# A nanobody against an SCP domain-containing protein

The target was an SCP domain-containing protein from Halalkalibacillus sediminis.

Target sequence: MSKDFSDYVVNENYTHVGVGYEEGGEYGHYWTVYFIEHQPEENIQSFEKEVFHLVNERREEHGLEPLKYDFELANVAREKSRDMRDSEYFAHESPNYGPPHEMINQFDIPNSGSAENIAAGQRTPEEVMEGWMNSDGHRANILHEDLTHIGVGYTQGGPYRTYWTQMFVRR

Starting nanobody, numbered sequentially along the chain: EVQLVESGGGLVQAGGSLRLSCAASGSFSSDATMGWYRQAPGKQRVVVASITSGGTTNYSNSVKGRFTISRDNAKNTVYLQMNSLKPEDTAVYYCWLLVGPTIFYWGQGTQVTVSS

Modelled complex:
Amino acid sequence: MSKDFSDYVVNENYTHVGVGYEEGGEYGHYWTVYFIEHQPEENIQSFEKEVFHLVNERREEHGLEPLKYDFELANVAREKSRDMRDSEYFAHESPNYGPPHEMINQFDIPNSGSAENIAAGQRTPEEVMEGWMNSDGHRANILHEDLTHIGVGYTQGGPYRTYWTQMFVRR
Amino acid sequence: EVQLVESGGGLVQAGGSLRLSCAASGSFSSDATMGWYRQAPGKQRVVVASITSGGTTNYSNSVKGRFTISRDNAKNTVYLQMNSLKPEDTAVYYCWLLVGPTIFYWGQGTQVTVSS
């Protein structure tokens, strides 16, 4: 278990739940539950994608070119969100990876510049985008003319229940 | 656009000196921190030195006492005076600029080669 049965498993149709999986005879078919509301993997990627679309909507409203999505940068952003969750901190500097630009470079993401926005606790892409756009520093990163690519990382769990990361690079 | 242009690299004998310069241009806050990374062949980039707009400096242990970072805020230029160079200092040296908490830029790099 541990924390691993999450991936139980099951899959498809479900998507499951916070139920444990046991190999054990009498419960052998329990994939219970319910399932649906949690398609954790699908929600994670769906929320990450929606944040990306909302960013580009705001950029278009301000006459800016759209950012391109960088899937490897998104993997780094997701690792940042998980790092904050699992090491229980909320800050740009990671105790495990250092500041954002060092983390991005450790994962070999090509760039000549970078920026980061983080958030915790918001439940939906719309809520997190609203929070970022109402903050001058975060909005400046989203609307920055020099940045060309974005990756988004979302995860659930930890003290704040959700963690969100946008990483931007100039390429 | 913010641009960082390094200069001053080259080939030098061990024990010699070089002075690197990096001019930052474009629109950015005057309270930015500037510094240098280096990357030796086959190794990861590592911090060499940094300097805040107020003049506070930091150095990696491998260069303390031999390298000096300074800046000219009016020209948005950072310098790295490298003395007592060793073959181990051979690397590409990258200038960087940190604006606010997370906006980070770096240049194309300049090669420094120290021969024995």

Every structure and binding outcome described here was predicted by computation, not measured.

## Trial 1: F104I

The binder's Phe104, in CDR3, lay against the target's helical His101, and its backbone was hydrogen-bonded to that of the target's strand residue Ser114. The F104I variant was predicted to bind less strongly than the starting design, which was kept.

The variant settled into no reliable pose, so its contacts could not be read. One possibility was that a branched aliphatic side chain partnered the histidine ring less well than a flat one.

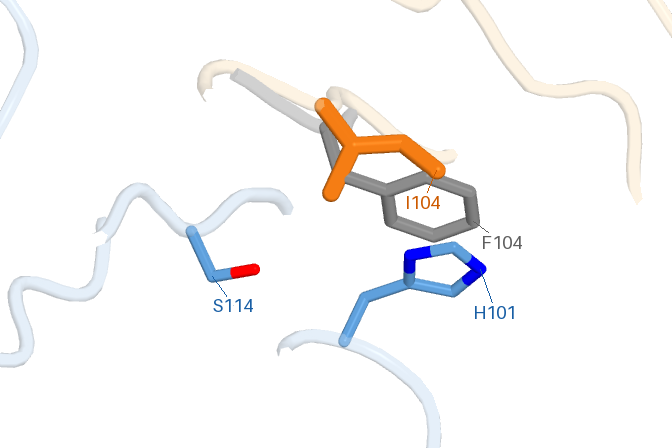
F104I near the target's His101 and Ser114, with the old side chain in gray, the new one in orange and target residues in blue. Throughout, dashed lines are the polar contacts of just the one model drawn; some don't hold up in repeat predictions, and the text doesn't count them.

## Trial 2: Y105T

The binder's Tyr105, also in CDR3, hydrogen-bonded to the target's loop residues His144 and Asp146 and rested on Asp146 and Arg170. Following Y105T, the target was expected to be bound far more weakly than by the starting design, and the swap was dropped.

The variant's placement was uncertain. Threonine retained a hydroxyl but was probably too short to cover the surface that the ring had covered.

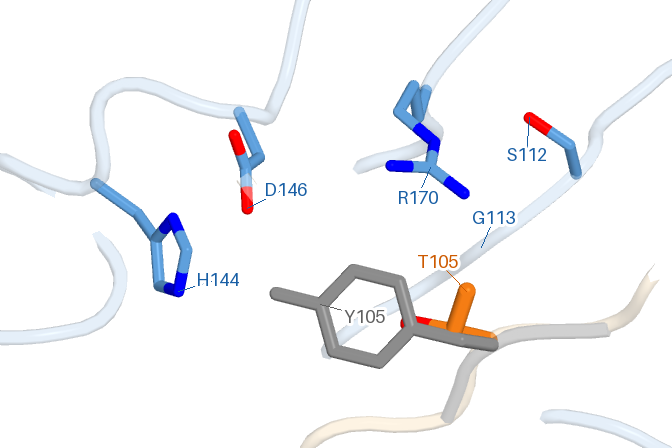
Y105T laid onto the earlier design's pose, with the target's His144, Asp146 and Arg170.

## Trial 3: F104L

This swap put leucine in place of the binder's Phe104, whose ring touched the target's His101. In the prediction, the F104L variant looked like a far worse binder than the starting design, and it was set aside.

No dependable pose emerged to explain the loss. Together with the isoleucine result, it suggested that hydrophobic bulk alone did not satisfy this position.

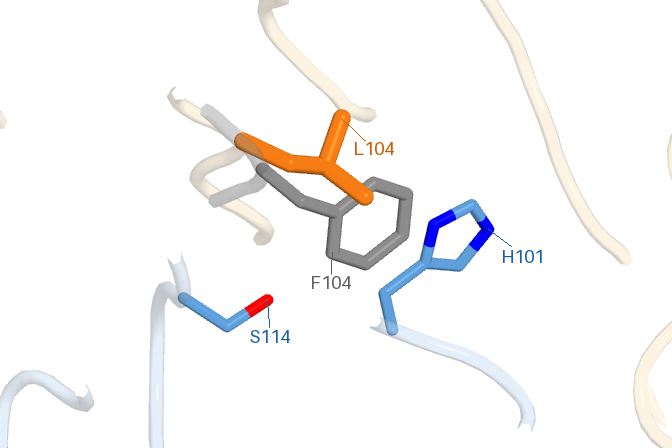
F104L beside the target's His101 and Ser114.

## Trial 4: Y105D

Aspartate replaced the binder's Tyr105, which had contacted the target's His144, Asp146 and Arg170. The swap seemed to hurt predicted binding badly, so the starting design remained the best design so far.

Again the complex could not be modelled with confidence. Aspartate might in principle have paired with the target's Arg170, but it removed the ring and would have brought a negative charge near the target's Asp146.

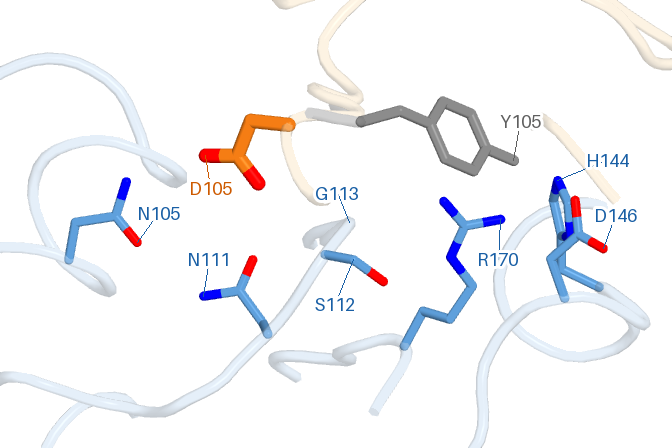
Y105D laid onto the earlier design's pose, among target residues including His144, Asp146 and Arg170.

## Trial 5: Y105F

This swap removed only the hydroxyl of the binder's Tyr105, the group that hydrogen-bonded to the target's His144 and Asp146. In computed binding, the Y105F variant was greatly improved, and it became the best design so far.

Phe105 lost those hydrogen bonds but packed against the target's Gly113, His144, Asp146 and Arg170. The binder's Thr102 gained contact with the target's Pro100, and the binder's Ile103 with the target's His144. The binder's Glu1 also no longer sat close to the like-charged Asp146 of the target. The ring was probably the useful part of tyrosine, and without the hydroxyl the loop may have seated more comfortably.

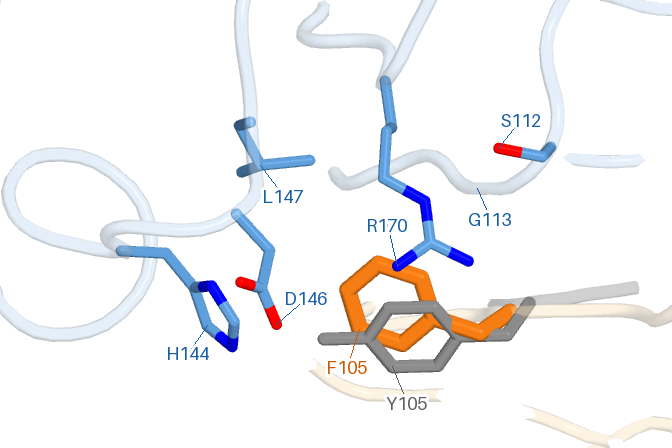
Y105F among target residues including Gly113, His144, Asp146 and Arg170.

## Trial 6: P101K

The binder's Pro101, in CDR3, leaned on the target's loop residue His92. The P101K variant was predicted to bind less strongly than the best design so far and was not kept.

Lys101 only grazed the target's His92 and Pro100, while the binder's neighbouring Thr102 lost its packing on the target's Pro100 and Ala115. The long, charged side chain apparently found no partner and may have unsettled the residue next to it.

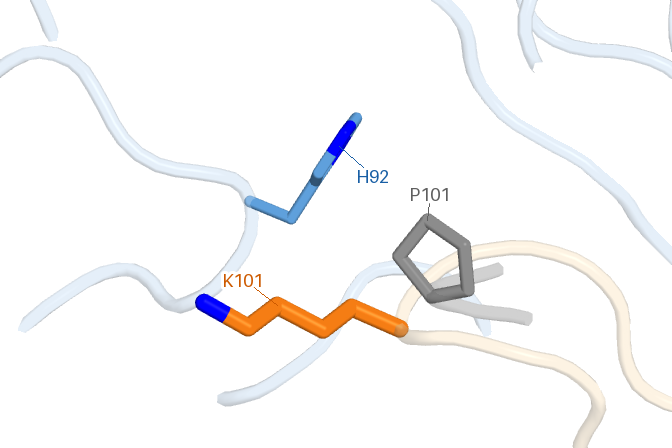
P101K next to the target's His92.

## Trial 7: T102A

The binder's Thr102, in CDR3, nestled among the target's His92, Pro100, Ala115 and Glu116, with hydrogen bonds to the Glu116 backbone and to Asn141. Following T102A, the target was expected to be bound much more weakly than by the best design so far. Threonine stayed.

Ala102 still touched the target's His92 and Glu116, but its only hydrogen bonding was backbone to backbone with Glu116. The binder's Ile103 also lost contact with the target's His144. Removing the hydroxyl was a likely cause, although reduced packing could have contributed.

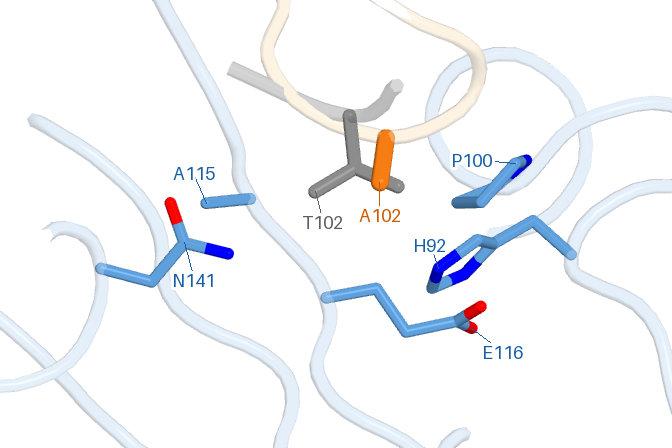
T102A with the target's His92, Pro100, Ala115, Glu116 and Asn141.

## Trial 8: I103L

The binder's Ile103, in CDR3, packed against the target's Asn141 and His144. As modelled, the I103L variant looked like a better binder than the best design so far and took its place, carrying Y105F with it.

Leu103 kept the contact with the target's His144 and gave up the one with Asn141, so the contacts did not explain the gain. Leucine branches farther from the backbone than isoleucine and may simply have fitted with less strain.

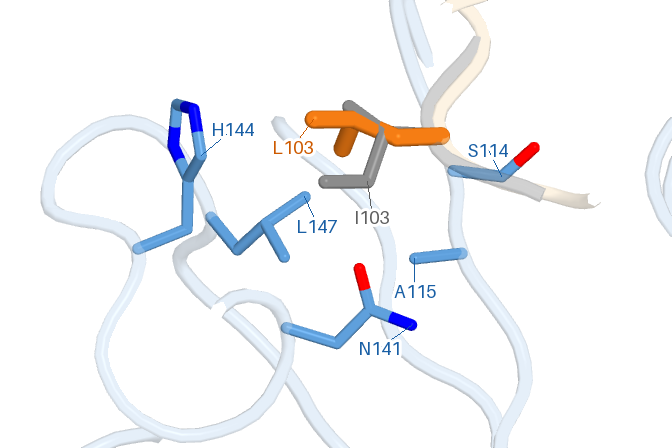
I103L among the target's Ser114, Ala115, Asn141, His144 and Leu147.

## Trial 9: F104L

Leucine was tried again at binder position 104, now between Leu103 and Phe105. The outgoing phenylalanine still touched the target's His101 and paired its backbone with the target's Ser114. The swap seemed to hurt predicted binding and was discarded.

This time there was a readable pose, in which Leu104 kept both interactions. The binder's Leu103 gained the target's Ala115 and Leu147, and the binder's Trp106 gained the target's Asn111, while the binder's Phe105 lost the target's Gly113. These shifts offered no clear explanation, though leucine may again have been a poor match for the histidine ring.

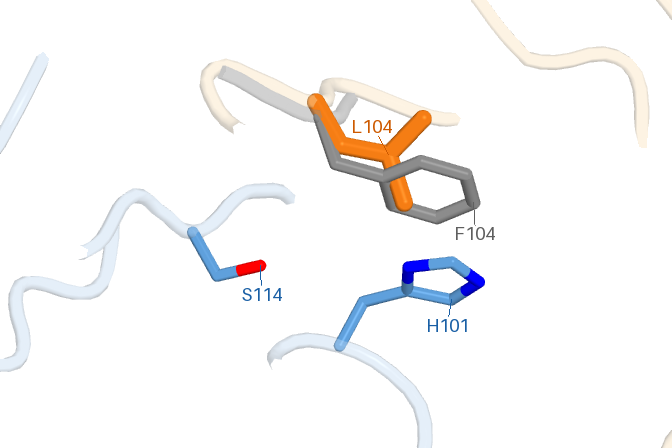
F104L in the design carrying Leu103 and Phe105, with the target's His101 and Ser114.

## Trial 10: T102K

Lysine replaced the binder's Thr102, which sat between the target's His92 and the strand bearing Ala115 and Glu116. The computed binding of the T102K variant was severely impaired, and the best design so far was unchanged.

Lys102 packed only on the target's His92 and kept a backbone-to-backbone hydrogen bond with Glu116. It formed no salt bridge with that glutamate. The site probably suited a short polar group better than a long, charged one.

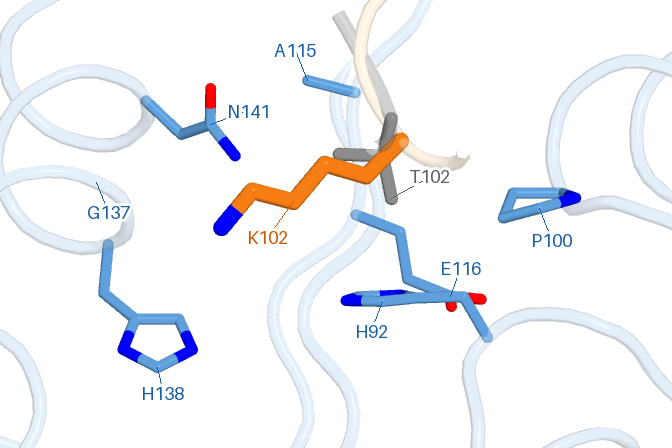
T102K among target residues including His92, Glu116, His138 and Asn141.

## Trial 11: T102S

This swap took the methyl group off the binder's Thr102, which packed on the target's His92, Pro100, Ala115 and Glu116 and hydrogen-bonded to the Glu116 backbone and Asn141. The T102S variant was predicted to bind about as strongly as the best design so far, and threonine was retained.

Ser102 kept the side-chain hydrogen bond to the target's Glu116 backbone and the packing on His92 and Glu116. It lost the target's Pro100, Ala115 and Asn141 at no evident cost. Set beside alanine, serine pointed to the hydroxyl as the important feature.

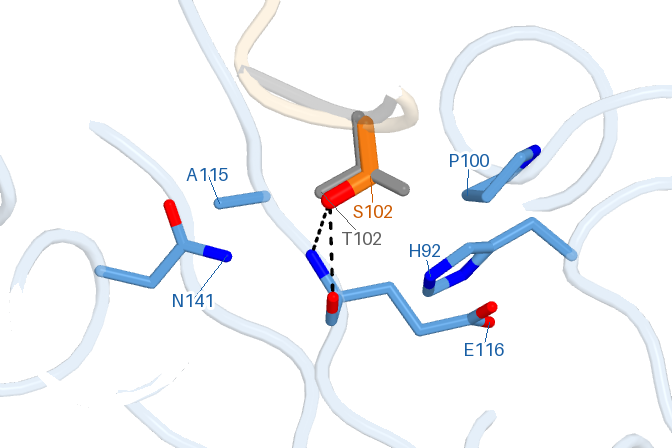
T102S with the target's His92, Pro100, Ala115, Glu116 and Asn141.

## Trial 12: T102I

Isoleucine, beta-branched like threonine, replaced the binder's Thr102 and its hydroxyl at the target's Glu116 backbone. Following T102I, the target was expected to be bound far less well than by the best design so far, so the swap was rejected.

Ile102 touched the target's His92 and Glu116 but made no hydrogen bond. A similar shape was apparently not enough, perhaps because a nonpolar group left the target's backbone without a partner.

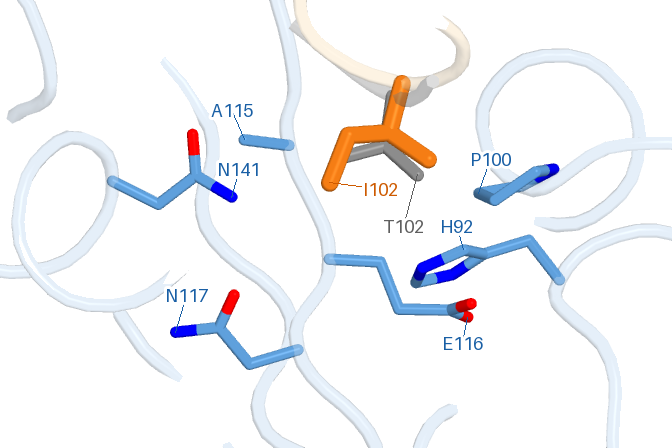
T102I among target residues including His92, Ala115, Glu116 and Asn141.

## Trial 13: L103Y

The binder's Leu103, which rested on the target's His144, was swapped for tyrosine. The L103Y variant looked, by prediction, like a much worse binder than the best design so far, and leucine stayed.

Tyr103 packed on the target's His144 and added a hydrogen bond to it. However, the binder's Thr102 lost its hydrogen bond to the target's Asn141, and the binder's Phe105 lost contact with the target's His144. The larger ring may have crowded its neighbours, costing more than the new bond returned.

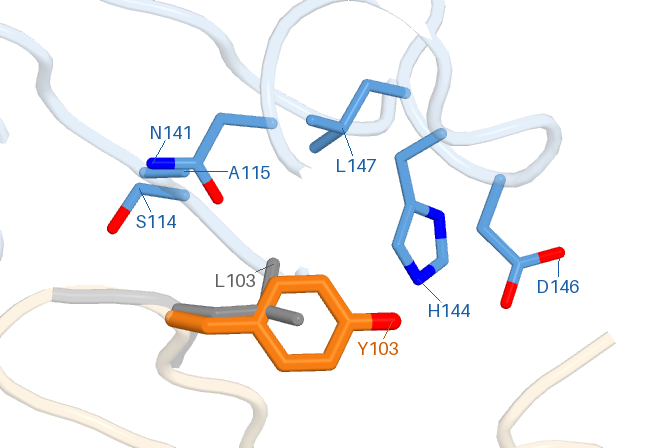
L103Y among target residues including Asn141, His144, Asp146 and Leu147.

## Trial 14: T102H

Histidine replaced the binder's Thr102, whose side chain hydrogen-bonded to the target's Glu116 backbone and Asn141. The swap seemed to weaken predicted binding and was not carried forward.

His102 hydrogen-bonded to the target's Asn141 and packed on His92, but held Glu116 only backbone to backbone. The binder's framework residue Tyr37 also lost its packing on the target's His101. The bond to Asn141 may have softened the loss compared with alanine, lysine and isoleucine, but it did not appear to replace a small hydroxyl at the Glu116 backbone.

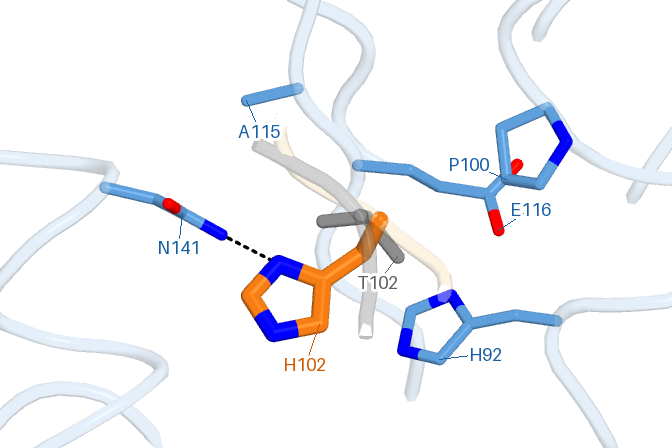
T102H with the target's His92, Pro100, Ala115, Glu116 and Asn141.

## Trial 15: F104N

Asparagine replaced the binder's Phe104, which packed on the target's His101 and engaged the target's Ser114 only through the backbone. In computed binding, the F104N variant was improved. It became the best design so far, with I103L and Y105F retained.

Asn104 kept both interactions and added side-chain hydrogen bonds to the backbone and side chain of the target's Ser114. The binder's Trp96 now touched the target's His101, the packing of the binder's Tyr37 moved from the target's His101 to Glu102, and the binder's Leu103 reached the target's Ala115. The binder's Thr102 lost its bond to the target's Asn141, and the binder's Phe105 lost the target's Gly113. The small, flat amide probably helped by lying against the histidine while also bonding to the strand, a combination that isoleucine and leucine could not offer.

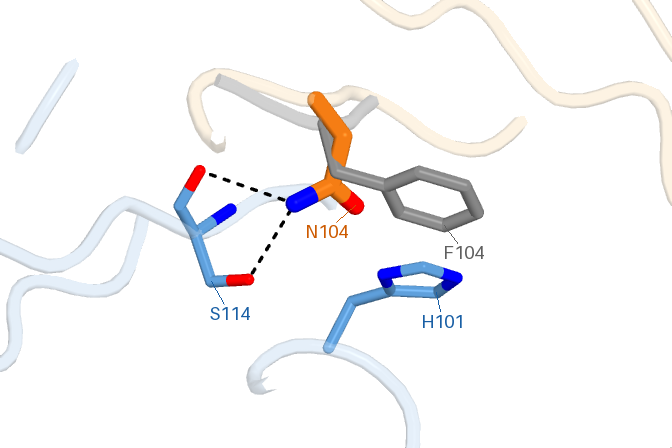
F104N beside the target's His101 and Ser114.

## Trial 16: F105V

The binder's Phe105, now packed on the target's Asp146 and Arg170, was swapped for valine. The F105V variant was predicted to bind less strongly than the best design so far and was dropped.

Val105 made only faint contact with the target's Ser112, Gly113 and Arg170. Like threonine and aspartate, it was probably too short to stand in for the ring, even though it was nonpolar.

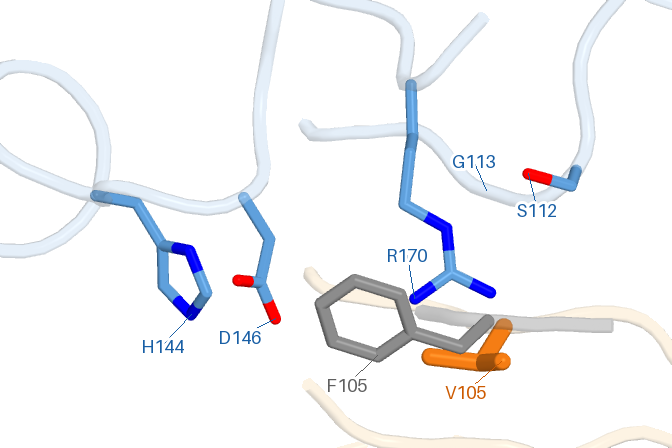
F105V among the target's Ser112, Gly113, His144, Asp146 and Arg170.

## Trial 17: P101G

By this point the binder's Pro101 had no persistent contact with the target. Following P101G, the target was expected to be bound about as well as by the best design so far, and proline was kept.

Gly101 made no lasting contact either. Proline's ring and rigidity seemed dispensable in this design, which suggested that the earlier loss with lysine came from what lysine added.

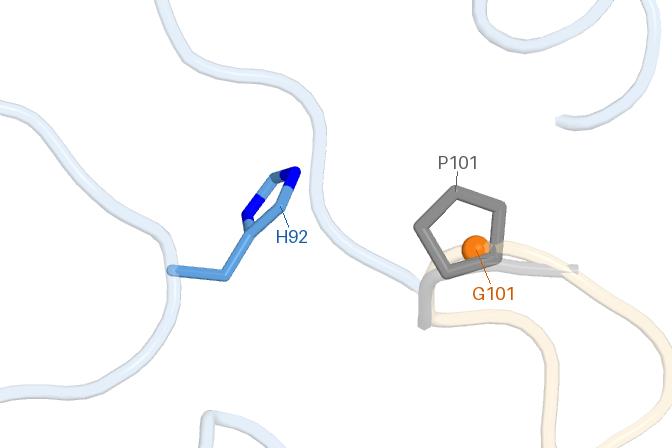
P101G near the target's His92.

## The final design

The best design overall came from trial 15 and carried I103L, F104N and Y105F. It was predicted to bind far better than the starting nanobody, with a confidently modelled interface.

Final sequence: EVQLVESGGGLVQAGGSLRLSCAASGSFSSDATMGWYRQAPGKQRVVVASITSGGTTNYSNSVKGRFTISRDNAKNTVYLQMNSLKPEDTAVYYCWLLVGPTLNFWGQGTQVTVSS

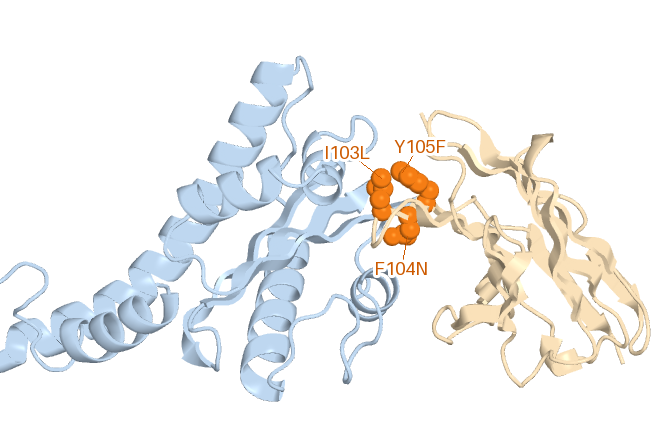
The whole final complex, with the target in pale blue, the binder in pale orange and the side chains that differ from the start as orange spheres.

## What this target wants from a binder

The predictions favored an interface carried by binder residues 102 to 106, running along the target's strand from Ser112 to Glu116. Position 102 did best with a small hydroxyl side chain, threonine or serine, bonded to the target's Glu116 backbone. Position 103 favored leucine, against the target's Ala115, His144 and Leu147. Position 104 favored asparagine, bonded to the target's Ser114 and touching its His101. Position 105 favored a phenylalanine ring over the target's Asp146 and Arg170.

Other binder residues supported this segment but were never varied. Trp106 paired its backbone with the target's Ser112, Tyr37 and Trp96 met the target's helix around His101, and the Val2 backbone bonded to the target's Asp146 and Arg170.

On the binder, the predictions argued against lysine at 101, nonpolar or large side chains at 102, tyrosine at 103, isoleucine or leucine at 104, and short side chains at 105. Hydrogen bonds had to be judged by location: side-chain bonds to the target's strand accompanied the favored residues, whereas the tyrosines that bonded to the target's His144 were predicted to do worse than their nonpolar counterparts.